# Mutating a minibinder against ATP synthase subunit delta

We start with a 71-residue minibinder that lays two helices against a mostly helical surface of its target, ATP synthase subunit delta from Bacteroidota. Nothing here is measured: every structure and outcome is a computed prediction.

The target: MNVAQRYAKSLLDLAIEQHIAELVYNDLLLINKILNENKDLCIVLQSPIIRNEKKEKIFSEIFAEYIQPLSLNFFTLLLRKSRIVIFKNIVKSYEDFYYEANNILCVNITTAQHFNESLLDKLQSKIHGFFPDKSLKFNENIDEEILGGFVVNFYDYMIDKSIRTKLIQARKQIMRKEYEKKY

Our starting binder: MRRLSREEREKLERRLQMLAKRIIFSIMDQMIKKAAKSSGGDGSKDAKKRGAEHRKRFINLFELLKEAFQS

This is the structural model for those sequences.
């Protein structure tokens, strides 16, 4: 395991023991969102010329009322170890371990435009059939570049029913016929 | 020189003030959205109280940021 994974695993194990694994996960997401929206805050927290005690007070003023004490203590540890730069990797690793511990499979559904509910339900039900022992978490994305249809990604599998792919396949068939005619 | 001119100090303080304001607004916005999703969004009297707490937290954060850059 790399450094970020070690931090994330240790945090998750403690959070599971305290029965707050989801609360801590939401705290990490909140902190990550605020840091992404406020890049100057990242600069302050990573600055080598600002004492760690002052960074801790700044962080606590922002977050202490809204996050679990475990989450606050964890970030304080990162400040003292000068490990803020890997925080995003820690959040990602925590998410991966958290989903695995809860038997959750993430399924990414990409469409060219918003699906109606009945079509989405039908697709989700079909995917459930492949993984009846998993809890599924669906992430919906819009990508107009696929032109229509859908693309589903989970594990190493891809189900690509997009119009973009159909056009690519049709072009390949035309090119093959032209090549065969020449030769 | 390590000492900032008056103009440089004033520019730094304005930037720290803007940073403190943005941070407090961002996190309060997230908490307001979370609470509104749960409760259905009544509470005009709570808005006044939140405004006072918002200003107090902004002042506290701005002072902490100034102190961080003084030492």
């Amino acid at each position: 395991m790399n450094v970020a994974q070690r931090y994330a695993k240790s945090l998750l194990d403690l959070a599971i023991e305290q029965h707050i694994a989801e609360l801590v996960y939401n705290d990490l997401l909140l902190i990550n969102k605020i840091l992404n929206e406020n890049k100057d805050l990242c600069i302050v927290l990573q600055s080598p010329i600002i004492r760690n005690e002052k960074k801790e007070k700044i962080f606590s003023e922002i977050f202490a009322e809204y996050i679990q004490p475990l989450s606050l203590n964890f970030f304080t540890l990162l400040l003292r170890k000068s490990r803020i730069v890997i925080f995003k990797n820690i959040v990602k690793s925590y998410e991966d371990f958290y989903y695995e511990a809860n038997n959750i499979l993430c399924v990414n559904i990409t469409t060219a435009q918003h699906f109606n509910e009945s079509l989405l339900d039908k697709l989700q039900s079909k995917i459930h059939g492949f993984f009846p022992d998993k809890s599924l978490k669906f992430n919906e994305n819009i990508d107009e570049e696929i032109l229509g249809g859908f693309v589903v990604n989970f594990y190493d599998y891809m189900i690509d029913k997009s119009i973009r792919t159909k056009l690519i396949q049709a072009r390949k068939q035309i090119m093959r016929k032209e090549y065969e005619k020449k030769y | 020189m390590r000492r900032l001119s008056r103009e440089e100090r004033e520019k730094l303080e304005r930037r720290l003030q803007m940073l403190a304001k943005r941070i407090i607004f961002s996190i309060m916005d997230q908490m307001i959205k979370k609470a509104a999703k749960s409760s259905g969004g009544d509470g005009s009297k709570d808005a006044k109280k939140r405004g006072a707490e918002h200003r107090k937290r902004f002042i506290n954060l701005f002072e902490l940021l100034k102190e961080a850059f003084q030492s």

The binder's first helix sets Ile23, Ile27 and Met31 against a hydrophobic patch that includes target Leu30, Leu41, Ile62 and Tyr66. Its second helix covers target Val44, Ile50 and Ile58, and charged residues line the rim. All mutations are in the binder, and each mutant is built on the best design so far, the incumbent.

## Isoleucine in place of Arg57, glutamate in place of Leu64

Arg57 hydrogen-bonds to the target's Tyr66 and the backbone of its Glu61 and Ile62. Leu64 lies against target Lys57, Ile58 and Glu61. Carrying both mutations, the binder forms a far weaker predicted interaction than the incumbent. No reliable pose emerges; plausibly, glutamate is repelled by target Glu61, while isoleucine cannot supply arginine's hydrogen bonds.

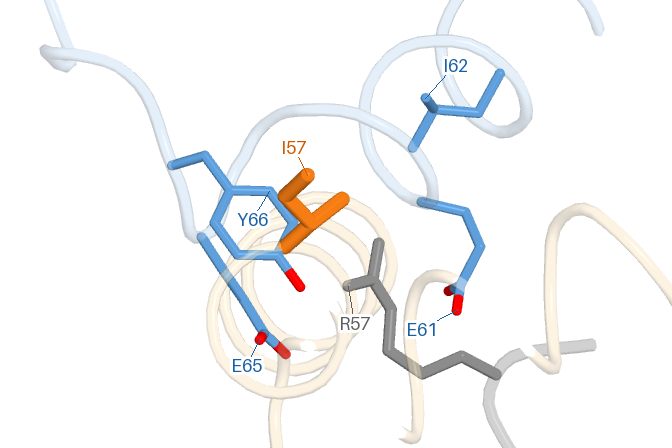
Isoleucine (orange) in place of Arg57 (gray), overlaid on the incumbent's pose, with target Glu61, Ile62 and Tyr66 (blue). In every panel, a dashed line is a polar contact in that particular model; the text follows the consensus of the predictions, so the two can differ.

## Lysine in place of Ser26, alanine in place of Gln30

Ser26 hydrogen-bonds to target Glu37, and Gln30 rests on target Leu30 and Lys33. After these mutations, the binder is predicted to hold on far more loosely. Lysine gains a salt bridge to target Glu37, but alanine only grazes target Leu30. Lost packing or lysine's bulk may outweigh the new charge pair.

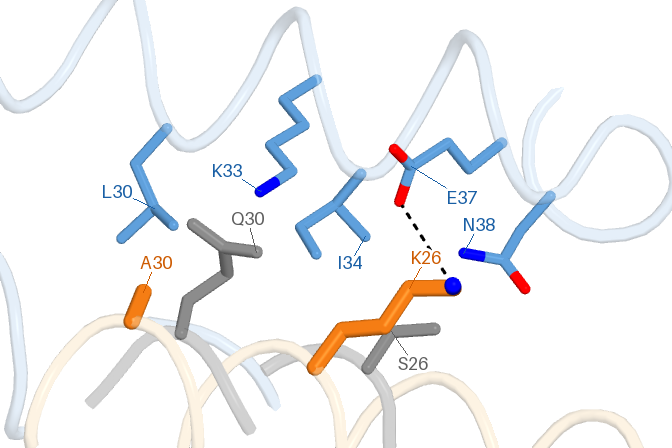
Lysine and alanine in place of Ser26 and Gln30, with target Leu30, Lys33 and Glu37.

## Tyrosine in place of Arg57, methionine in place of Leu64

We return to the arginine bonded to target Tyr66 and the leucine over target Ile58. Swapped into the incumbent, this pair greatly impairs predicted binding. Methionine keeps leucine's partners, but tyrosine hydrogen-bonds only to the backbone of target Ile62, and binder Leu65 leaves target Val44. The thinner polar network may contribute.

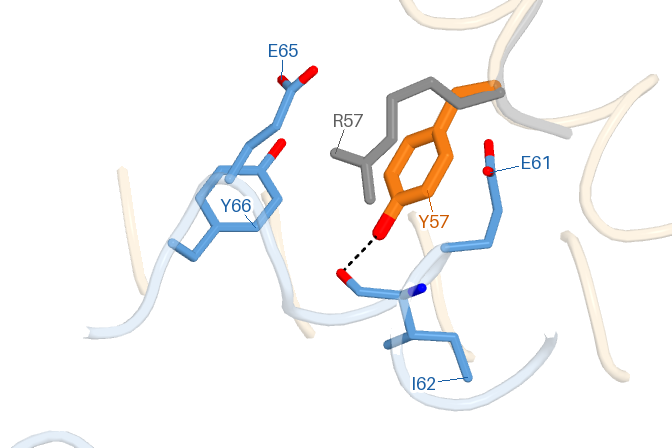
Tyrosine in place of Arg57, with target Glu61, Ile62 and Tyr66.

## Glutamate in place of Arg22, tryptophan in place of Asn60

Arg22 hydrogen-bonds to the backbone of target Glu37, and Asn60 touches target Glu61. Built from the incumbent, this mutant is predicted to be much the weaker binder. Its placement is uncertain, though glutamate near target Glu37 and Asp40 suggests repulsion, and tryptophan may crowd the rim.

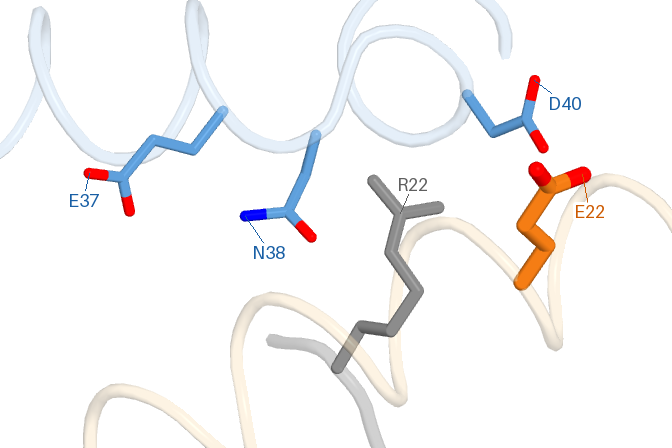
Glutamate in place of Arg22, overlaid on the incumbent's pose near target Glu37 and Asp40.

## Aspartate in place of Glu67, tyrosine in place of Phe69

Glu67 makes a backbone hydrogen bond to target Lys54, while Phe69 covers target Val44 and Ile50. We evaluate the pair for predicted binding, and the call is favorable. Aspartate keeps that bond and adds a salt bridge to the same lysine, tyrosine preserves the ring's contacts, and binder Ile27 reaches target Ile34. The shorter acid may position its charge better, but we cannot separate the mutations. Both go forward in the new incumbent.

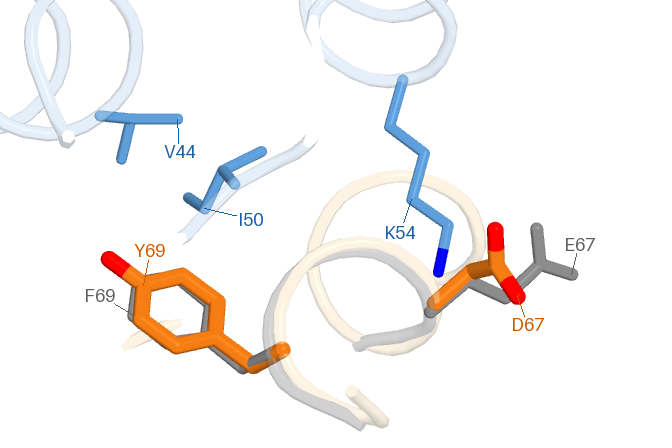
Aspartate and tyrosine in place of Glu67 and Phe69, with target Val44, Ile50 and Lys54.

## Isoleucine in place of Arg22, threonine in place of Leu64

Arg22 now only brushes target Glu37 and Asn38; Leu64 still covers target Ile58. Scoring this mutant suggests much poorer binding, with no dependable pose. Threonine offers less hydrophobic surface, and both replacements branch near the backbone, which may strain the helices.

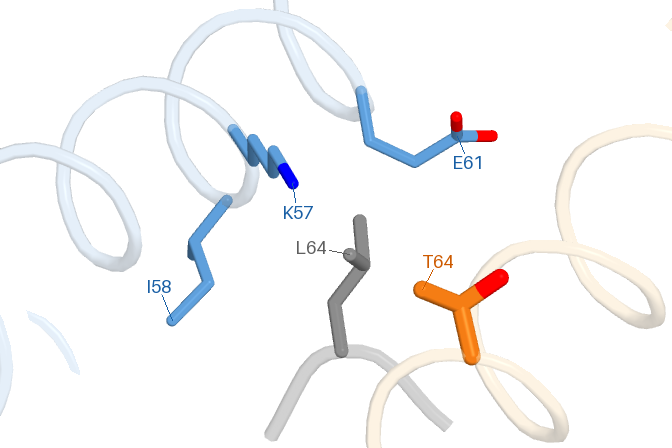
Threonine in place of Leu64, overlaid on the incumbent's pose near target Lys57, Ile58 and Glu61.

## Phenylalanine in place of Ile23, arginine in place of Ser71

Ile23 nestles among target Asn38, Leu41 and Ile62, while terminal Ser71 skims target Lys54. With these mutations, the modelled interaction is far weaker than the incumbent's. We have no trustworthy contacts to read, but the ring may be too large for isoleucine's niche.

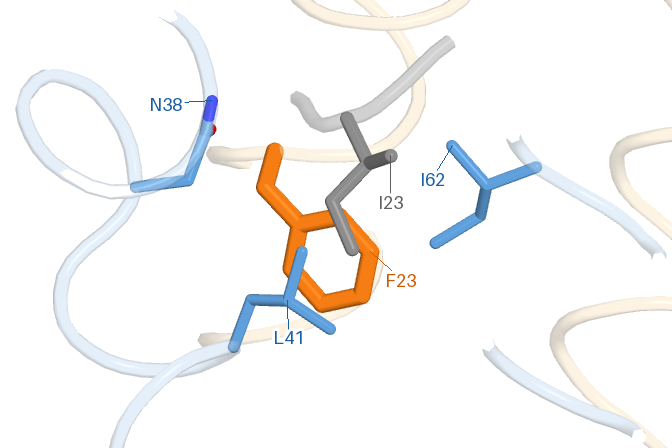
Phenylalanine in place of Ile23, with target Asn38, Leu41 and Ile62.

## Glutamate in place of Asn60, arginine in place of Leu64

Both original residues touch target Glu61, and Leu64 also shields target Ile58. After the exchange, the binder's expected grip is far looser, and its position is unresolved. Likely liabilities are an acid facing an acid, and a charge over a hydrophobic patch.

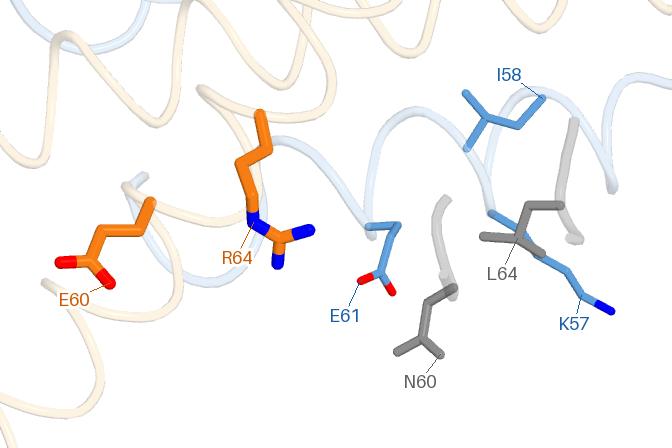
Glutamate and arginine in place of Asn60 and Leu64, overlaid on the incumbent's pose near target Ile58 and Glu61.

## Alanine in place of Leu19, glycine in place of Ser26

Leu19 leans on target Asp40, and Ser26 currently hydrogen-bonds to target Asn38. Introduced into the incumbent, these mutations sharply impair computed binding. Alanine still touches target Asp40, but glycine has no stable partner, and binder Met31, Leu65 and Tyr69 lose some packing. Glycine's flexibility could be loosening the helix and shifting the interface.

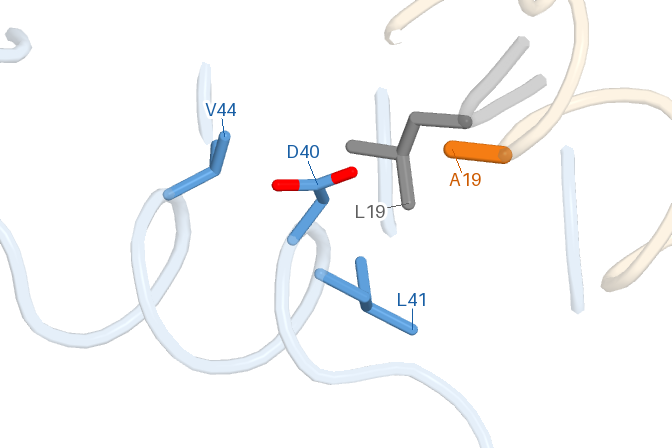
Alanine in place of Leu19, with target Asp40, Leu41 and Val44.

## Phenylalanine in place of Met31, methionine in place of Asn60

Met31 contacts target Leu30 and Tyr66; Asn60 sits against target Glu61. This mutant comes out as by far the weaker predicted binder, without a convincing pose. Perhaps a rigid ring cannot fit where methionine bends, but no contacts settle the cause.

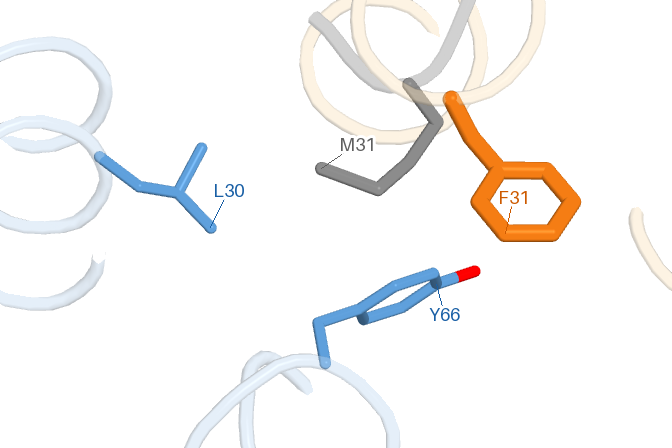
Phenylalanine in place of Met31, with target Leu30 and Tyr66.

## Asparagine in place of Ile23, serine in place of Asn60

Ile23 meets the target's hydrophobic Leu41 and Ile62, and Asn60 borders its Glu61. The verdict on predicted binding is strongly unfavorable. The mutant cannot be placed with confidence, possibly because burying polar asparagine costs hydrogen bonds to water that those hydrophobic neighbors cannot replace.

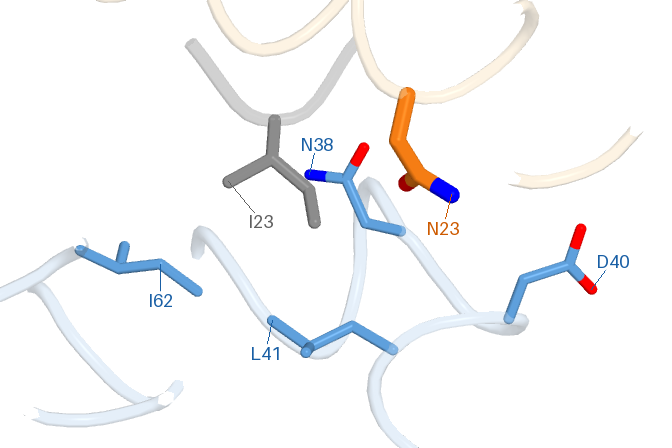
Asparagine in place of Ile23, overlaid on the incumbent's pose near target Leu41 and Ile62.

## Methionine in place of Arg22, leucine in place of Ile23

Arg22 lightly meets target Glu37 and Asn38, while Ile23 fits against target Leu41 and Ile62. The calculation suggests far poorer binding and leaves the pose in doubt. Leucine matches isoleucine in size, so branching may matter here, although losing the arginine could also contribute.

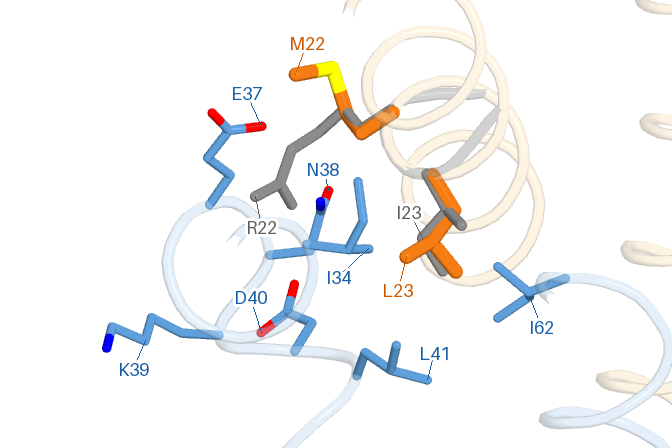
Methionine and leucine in place of Arg22 and Ile23, with target Glu37, Asn38, Leu41 and Ile62.

## Valine in place of Ile23, methionine in place of Ile27

Ile23 occupies that same niche, and a turn along, Ile27 contacts target Ile34, Ile62, Phe63 and Tyr66. Carrying this pair, the binder forms a stronger predicted interaction than the incumbent. Both positions keep their partners, methionine extends to target Leu30, and binder Leu19 gains target Leu41. Valine may preserve useful branching while flexible methionine fills out the patch, though neither is tested alone. This mutant becomes the incumbent.

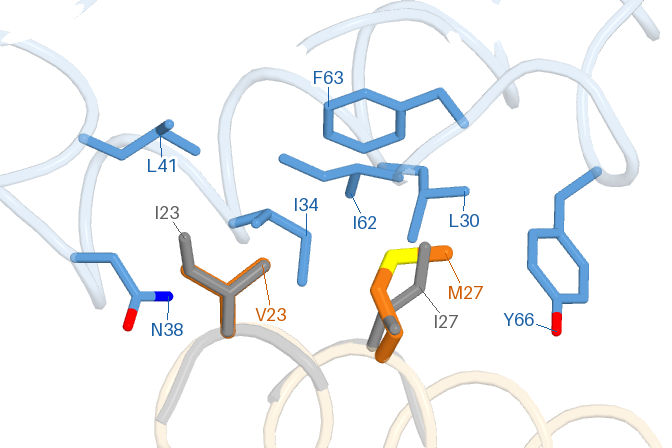
Valine and methionine in place of Ile23 and Ile27, with target Leu30, Leu41, Ile62 and Phe63.

## Valine in place of Arg50, asparagine in place of Ser71

Arg50 has no lasting target contact, and Ser71 now hydrogen-bonds to target Lys54. After these mutations, the binder is expected to hold on about as tightly, so the incumbent stays. Valine remains unengaged, and asparagine merely grazes target Arg51 and Lys54. New hydrogen bonds from binder Val23 and Asn60 may offset the lost one.

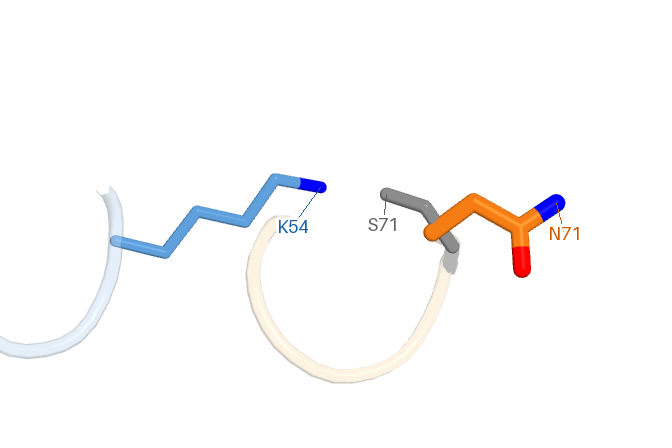
Asparagine in place of Ser71, with target Lys54.

## Histidine in place of Arg22, asparagine in place of Ser71

In this incumbent, Arg22 forms a salt bridge with target Asp40, and Ser71 bonds to target Lys54. Swapped in, the pair leaves predicted binding essentially unaltered and is not kept. Histidine just brushes target Asn38, and asparagine finds no regular partner. Binder Arg15 takes over the bridge to target Asp40, which probably compensates.

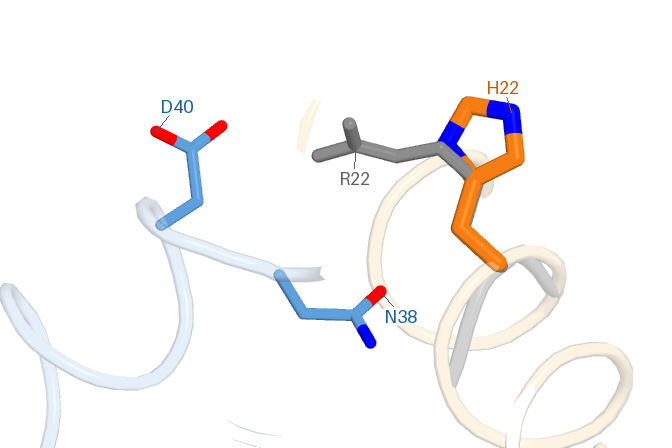
Histidine in place of Arg22, with target Asn38 and Asp40.

## Lysine in place of Arg2, arginine in place of Ser26

Arg2 lies in a loop outside the interface; Ser26 hydrogen-bonds to target Glu37 and Asn38. Beside the incumbent, this mutant is modelled as a far weaker binder. The new arginine forms a salt bridge with target Glu37, but binder Val23, Met31 and Arg57 lose packing. As with lysine, a long side chain here may pry the surfaces apart.

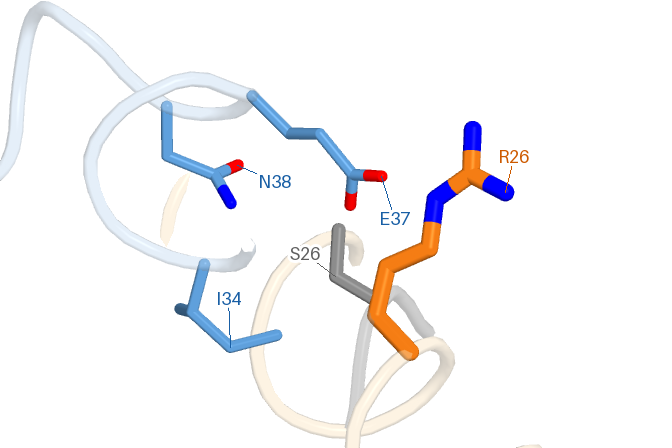
Arginine in place of Ser26, with target Ile34, Glu37 and Asn38.

## Histidine in place of Arg22, leucine in place of Asp42

Arg22 pairs with target Asp40, while the binder's loop residue Asp42 makes no consistent contact. Evaluated for predicted binding, the pair is neutral, and we keep the incumbent. Leucine stays off the interface, histidine skims target Asn38, and binder Arg15 again picks up target Asp40, suggesting either arginine can serve.

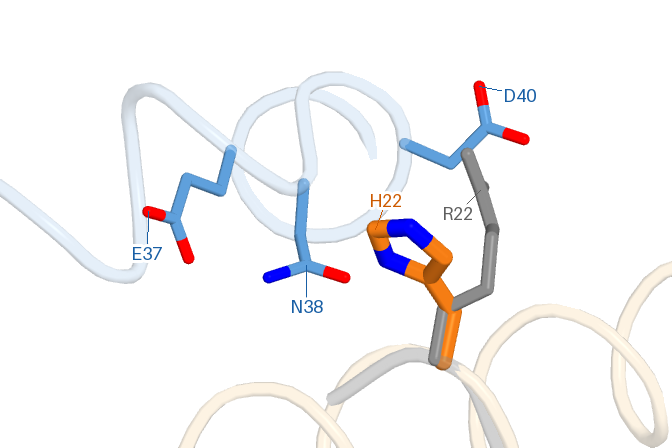
Histidine in place of Arg22, with target Glu37, Asn38 and Asp40.

## Lysine in place of Glu53, methionine in place of Leu65

Glu53 has no settled target partner, and Leu65 spans target Val44 and Ile58. Scoring suggests roughly unchanged binding, so neither mutation is retained. Lysine forms a salt bridge with target Glu65, while methionine keeps only target Ile58. The gain and loss may cancel.

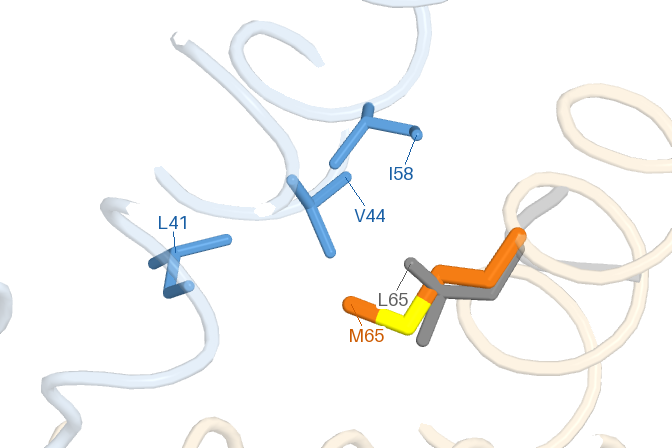
Methionine in place of Leu65, with target Leu41, Val44 and Ile58.

## What this target wants

The best design has valine in place of Ile23, methionine in place of Ile27, aspartate in place of Glu67 and tyrosine in place of Phe69. Its predicted binding is far better than the starting design's, and its interface is confidently modelled.

Its sequence: MRRLSREEREKLERRLQMLAKRVIFSMMDQMIKKAAKSSGGDGSKDAKKRGAEHRKRFINLFELLKDAYQS

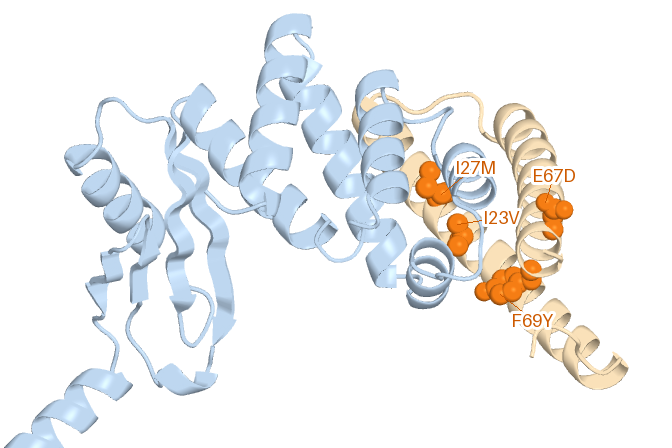
The final complex, with the target pale blue, the binder pale orange and the mutated side chains as orange spheres.

The predictions favor a closely fitted hydrophobic core. On the binder's first helix, that means compact, branched Val23 against target Leu41 and Ile62, with flexible Met27 and Met31 reaching target Leu30 and Tyr66. On the second, Leu61, Leu64, Leu65, Ala68 and an aromatic ring at 69 cover target Ile62, Ile58, Val44 and Ile50.

Around that core, they favor small, polar Ser26 beside target Glu37 and Asn38, Arg57 at target Glu65 and Tyr66, an arginine near target Asp40, and aspartate at 67 facing target Lys54. Binder positions 42, 50 and 71 appear more forgiving.

Because the mutations come in pairs, individual blame remains an inference. Still, the predictions argue against giving the binder long bases or glycine at 26, phenylalanine, leucine or asparagine at 23, or replacements for Arg57 and Leu64. In these models, a new salt bridge brings no net gain when packing is lost along with it.